Biochemist: The target is a GST N-terminal domain-containing protein.

Target sequence: MALTFYHVEWCPECLIVRDKLEELGVPYESVIVPDLRPLRKKVFEVSGQYYVPVLKDGDKVLSETRDILSYLETTYGSKAARS

Starting minibinder: SRRRIRRIRRRYRRLIRRWKRRMRRRKRRTRRMLLRLIRESQGQGLLHQLLLQLLPMAMDQMDREDVEGEQQLRAHMEREIAAVRAAQ

Computed backbone of the complex, before any changes:
């Protein structure tokens, strides 16, 4: 278990990140958080802010969609590099 | 890179269909829940009237979110295509 993904169903950027995770075939723990931002205590505890998507990989926490996608491609985008 | 651009377009068409399907389900569930609360609040005057006002406002807000979400997905698609073209 390497990745934890904090998201909501009604977030287009969350859909983009989840689709990327599924495309790359990377296992992850899905944590669906409340629709109302102030109720997202878990997201705040992990990232210091209330917006989703948030991706956690060990000690690394990413909260910008562009950064998350770049990280996923760089880290998991070459299956030869991981085998 | 025409192959990579075709893959990006296909992916985003799929994402937009999923977005619209999820939004339809969200709207249906919310409407059903609010209608139930409206029915259950009969005889509670102020609460009943507040719920009657909330229903159309919530549906209008979700309709706006539906349109905005689709626009965001299309904008992300165009940015990915532009990045592929810039790398050529």
């Amino acid at each position: 278990m390497a990745l934890t993904f904090y998201h909501v169903e009604w977030c287009p950027e969350c859909l983009i990140v989840r689709d990327k995770l599924e495309e790359l075939g990377v296992p992850y723990e899905s944590v669906i958080v409340p629709d109302l931002r102030p109720l997202r205590k878990k997201v705040f505890e992990v990232s210091g802010q209330y917006y989703v998507p948030v991706l956690k990989d060990g000690d690394k926490v990413l909260s910008e969609t562009r950064d998350i996608l770049s990280y996923l491609e760089t880290t998991y985008g070459s299956k030869a590099a991981r085998s | 890179s025409r192959r990579r651009i075709r893959r990006i377009r296909r992916r985003y068409r799929r994402l937009i269909r999923r977005w619209k399907r999820r939004m339809r389900r969200r709207k249906r569930r919310t409407r059903r829940m609010l209608l139930r609360l409206i029915r259950e609040s009969q005889g509670q005057g102020l609460l009943h009237q507040l719920l009657l006002q909330l229903l159309p406002m919530a549906m209008d807000q979700m309709d706006r979110e539906d349109v905005e979400g689709e626009q965001q997905l299309r904008a992300h698609m165009e940015r990915e295509i532009a990045a592929v073209r810039a790398a050529q």

All structures and binding effects here come from computed predictions of the complex, not from measurements.

What does the binder swap G69N do?

Structural biologist: Predicted binding is sharply reduced. G69, on helix 2, only grazes target P12, and with asparagine the binder cannot be placed reliably. There may be too little room for that side chain.

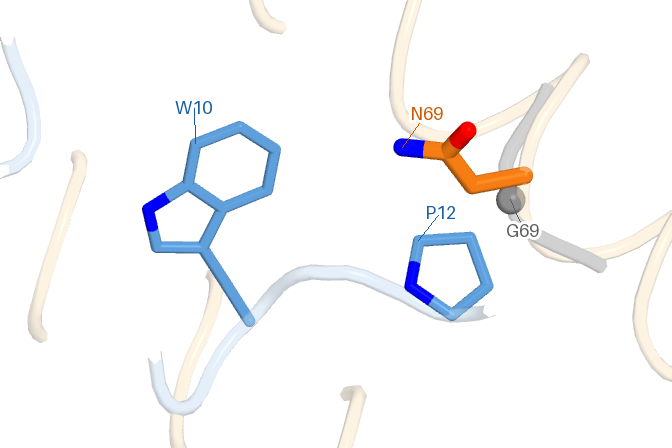
G69N is shown near target W10 and P12, with the old residue gray, the new one orange and target residues blue. Dashes in these pictures mark polar contacts in a single prediction; the text follows the consensus of the predictions, so the two can differ.

Biochemist: What about R7Q + L73R?

Structural biologist: The pair is predicted to weaken binding greatly. R7 on helix 1 has no lasting contact, whereas L73 rests against target P12 and I16. No dependable binding arrangement emerges, perhaps because a charge intrudes on that nonpolar patch.

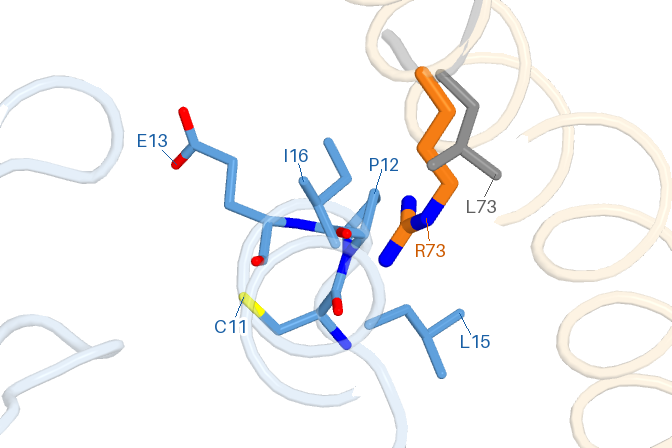
L73R is overlaid on the parent's pose beside target C11, P12, E13, L15 and I16.

Biochemist: And L15P in the binder?

Structural biologist: Predicted binding is much reduced. The leucine lies against target L15 and D19, and with proline the binder's placement becomes uncertain. Proline probably both removes that packing and distorts this stretch of helix 1.

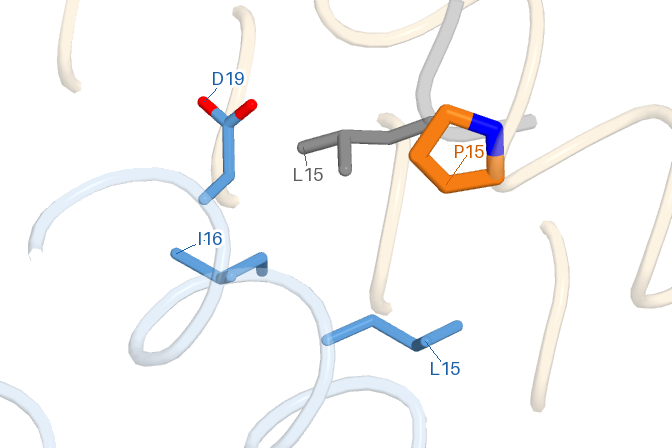
Binder swap L15P appears with target L15, I16 and D19.

Biochemist: How does R7K fare?

Structural biologist: Predicted binding is essentially unchanged. Neither side chain engages the target steadily, and the positive charge is preserved. The starting design remains the parent.

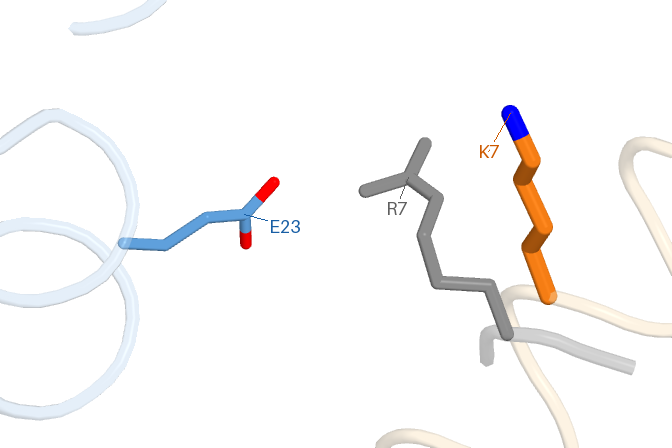
R7K is shown with target E23.

Biochemist: What happens with L15M + G69M?

Structural biologist: This variant is predicted to weaken binding severely. The parent's contacts, from position 15 to target L15 and D19 and from 69 to target P12, give way to an unreliable model. Crowding at 69 would fit the asparagine result, but either methionine could be responsible.

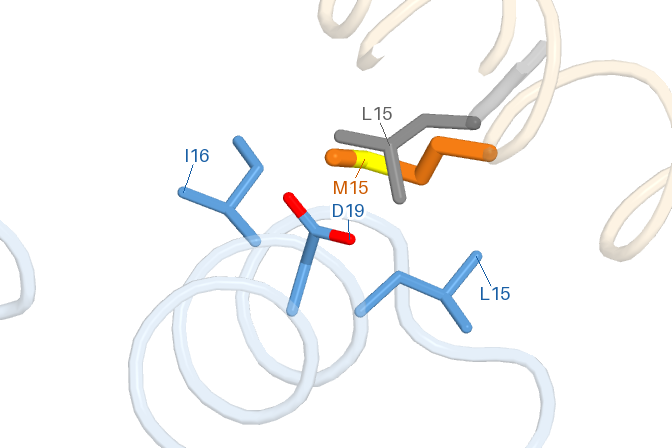
Binder swap L15M appears beside target L15, I16 and D19.

Biochemist: And R26P, further along helix 1?

Structural biologist: Predicted binding is reduced. Proline touches target W10, as arginine does. New salt bridges form elsewhere, but the one from binder R14 to target D19 disappears, suggesting an unfavorable shift in how the helix sits.

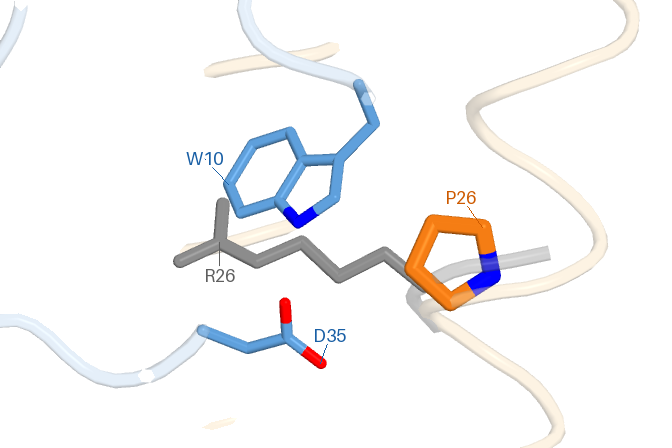
R26P is shown near target W10 and D35, with the parent overlaid on the new pose.

Biochemist: What does R22W + R26L give?

Structural biologist: Predicted binding stays about level, so neither swap is kept. Both positions still meet target W10. Tryptophan removes a positive charge near target R18 and spreads onto target E9, L15 and R18, yet the pair gains nothing overall from the broader contact.

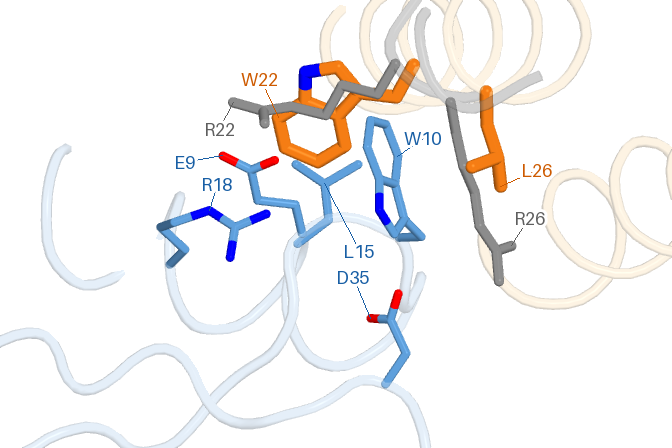
R22W + R26L appears with target E9, W10, L15, R18 and D35.

Biochemist: How about R18V + G69S in the binder?

Structural biologist: Predicted binding is roughly unchanged, and the parent stays. Valine trades a salt bridge to target D19 for packing against target L15, while serine settles against target P12. A small side chain seems to fit at 69, although the swaps could offset each other.

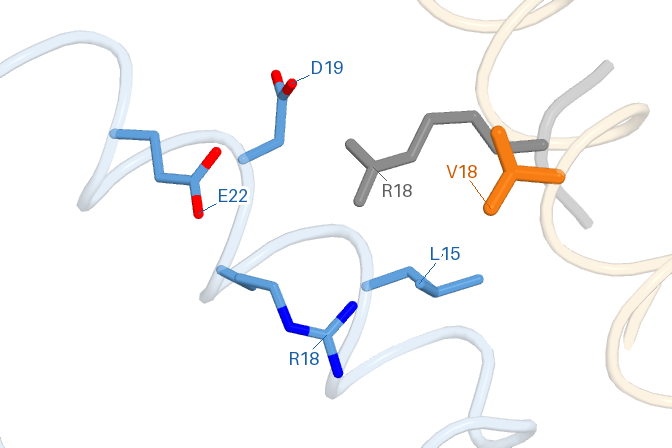
Binder swap R18V is shown with target L15, R18, D19 and E22.

Biochemist: And R22P?

Structural biologist: Predicted binding is improved, making this the parent. The arginine touches target W10 but sits near the like-charged target R18. Proline nestles against the target's E9 and W10 loop instead. Binder W19 gains a hydrogen bond to the W10 backbone, and binder R25 and R29 form salt bridges with target E9 and D35. Since the tryptophan variant also removes the charge, compactness may matter alongside relief of repulsion.

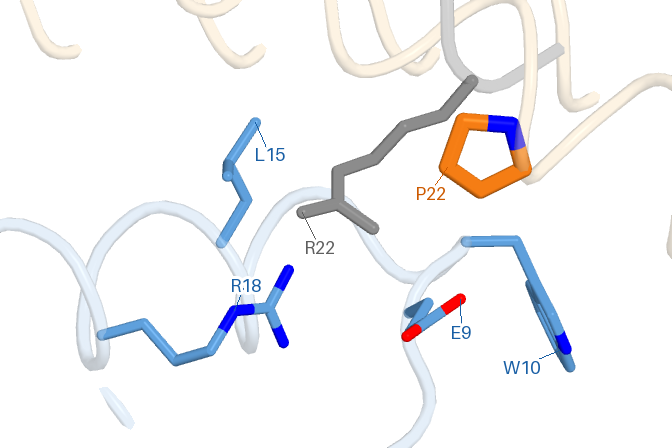
R22P appears beside target E9, W10, L15 and R18.

Biochemist: What does M23W do?

Structural biologist: It leaves predicted binding about the same and is not kept. Either side chain leans on target W10 from helix 1, so the larger ring apparently adds little.

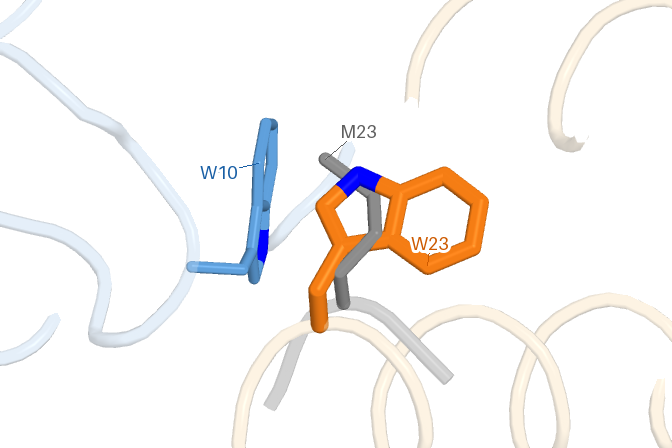
M23W is shown next to target W10.

Biochemist: What about R18K + W19H?

Structural biologist: Together they are predicted to strengthen binding, and both carry forward. Binder R18 has no stable contact in this parent, whereas lysine reaches target L15. Histidine keeps the hydrogen bond to the target W10 backbone while giving up tryptophan's packing on W10, P12 and L15. Binder R26 also gains a salt bridge to target D35. A smaller ring may seat better against the loop, but neither swap can be credited alone.

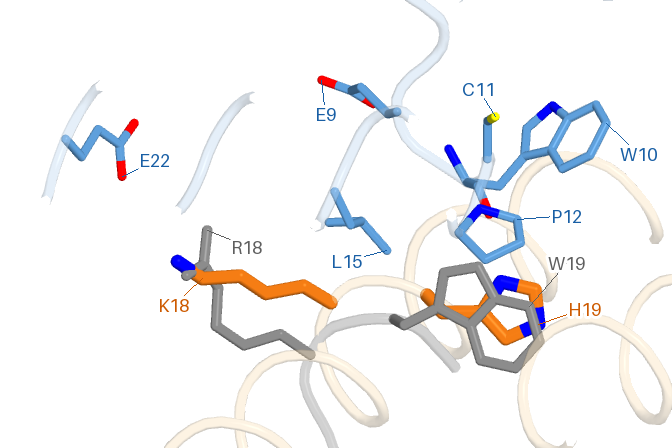
R18K + W19H appears with target E9, W10, C11, P12, L15 and E22.

Biochemist: And R26H + Q72M?

Structural biologist: Predicted binding is greatly reduced. H26 still touches target W10 and D35 but lacks the salt bridge, while methionine on helix 2 adds target E13 to the existing P12 contact. Binder H19 also loses its hydrogen bond to the target backbone. The extra packing apparently cannot replace those polar interactions.

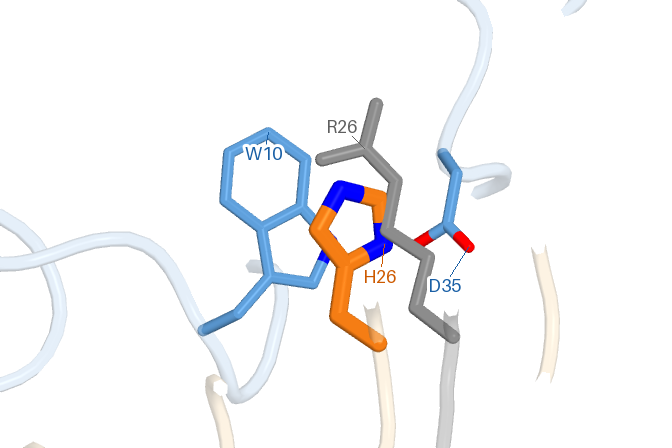
R26H is shown beside target W10 and D35.

Biochemist: How does R11K + P22A fare?

Structural biologist: Predicted binding is improved, and this becomes the parent. Lysine stays against target D19 without arginine's salt bridge, and alanine keeps proline's contacts with target E9 and W10. Binder Y12 and L15 now reach target I16, and H19 meets target L15, though R26 loses its bridge to target D35. Alanine may allow a more regular helix while staying small, but its effect cannot be separated from lysine's.

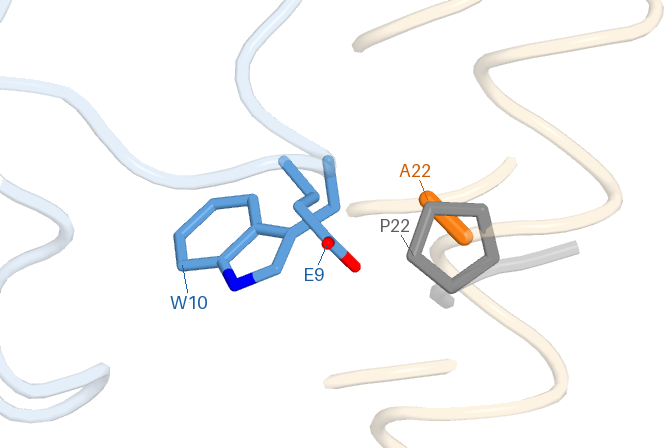
P22A appears with target E9 and W10.

Biochemist: What happens with M23L?

Structural biologist: Predicted binding is effectively unchanged, so methionine stays. Leucine covers target W10 too, suggesting that this position accepts various hydrophobic side chains.

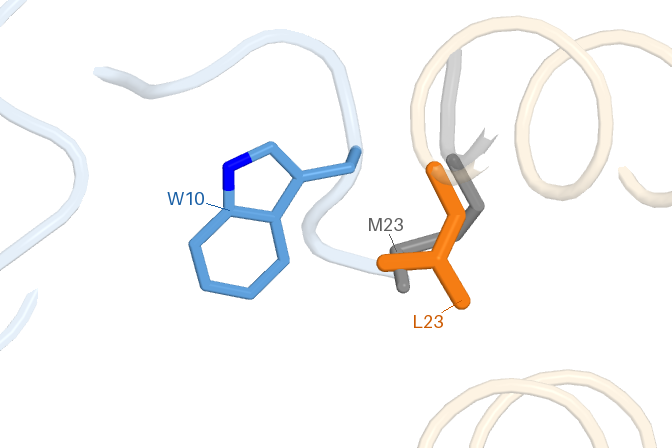
M23L is shown beside target W10.

Biochemist: And R14G + L73S?

Structural biologist: They are predicted to weaken binding. Glycine removes the salt bridge to target D19, and serine only brushes target P12, where leucine covers both P12 and I16. New hydrogen bonds from binder Q72 and H76 to target E13 seem insufficient compensation.

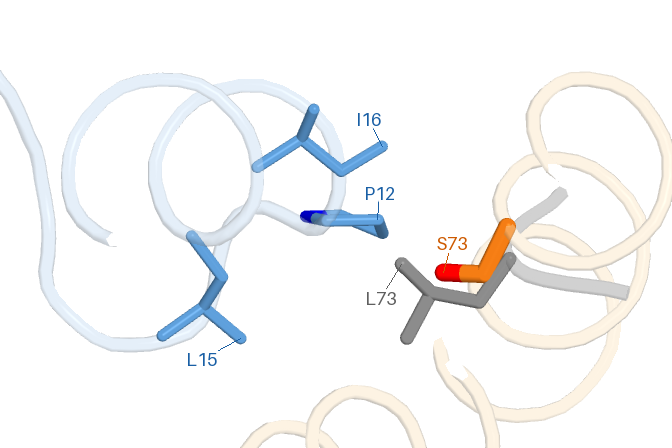
L73S appears near target P12, L15 and I16.

Biochemist: What does R26F + H76G do?

Structural biologist: Predicted binding is reduced. Phenylalanine preserves contact with target W10 and D35, but glycine on helix 2 gives up histidine's packing against target I16. Binder Y12 and L15 lose I16 as well, so uncovering that hydrophobic residue is a plausible cause.

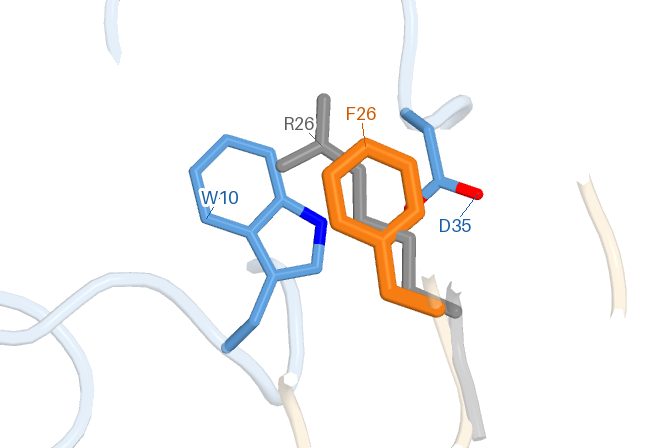
R26F is shown with target W10 and D35.

Biochemist: How about R26H + E65M?

Structural biologist: This pair is predicted to weaken binding. Histidine retains the packing on target W10 and D35 and adds a hydrogen bond to D35. Methionine on helix 2 rests against W10, which glutamate hardly reaches. These contacts do not explain the decline.

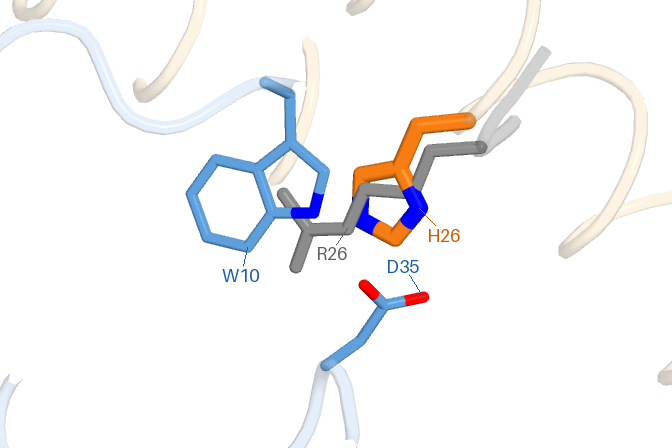
R26H appears alongside target W10 and D35.

Biochemist: Which design ranks highest overall?

Structural biologist: The one carrying R11K + R18K + W19H + R22A relative to the start. Its predicted binding is greatly improved, and its interface is modelled with confidence.

Final sequence: SRRRIRRIRRKYRRLIRKHKRAMRRRKRRTRRMLLRLIRESQGQGLLHQLLLQLLPMAMDQMDREDVEGEQQLRAHMEREIAAVRAAQ

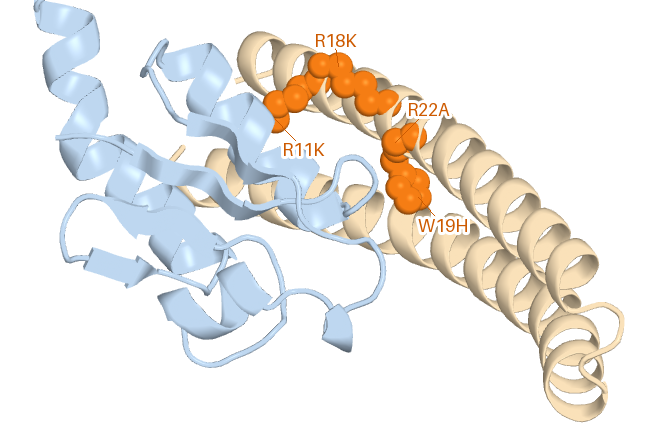
The final complex is shown with the target pale blue, the binder pale orange and side chains that differ from the start as orange spheres.

Biochemist: So what does this target want from a binder?

Structural biologist: The predictions favor nonpolar packing over target P12, L15 and I16, supplied by binder Y12, L15, L73 and H76, with help from K18 and Q72. Against the target's E9 and W10 loop, they favor a compact, uncharged residue at binder position 22 and a hydrogen-bonding one at 19, with histidine preferred when paired with K18. Methionine, leucine and tryptophan all serve at 23.

Around that core, positive binder residues meet target acids: K11 and R14 at D19, R25 at E9, and R26 and R29 at D35. Arginine is the safest choice at 26, although most alternatives come paired with other swaps.

The predictions disfavor proline at binder positions 15 or 26 and asparagine at 69, where glycine or serine fits. Paired swaps also caution against a polar or charged residue at 73 and glycine at 14 or 76. Added bulk or extra contacts do not by themselves mean stronger predicted binding.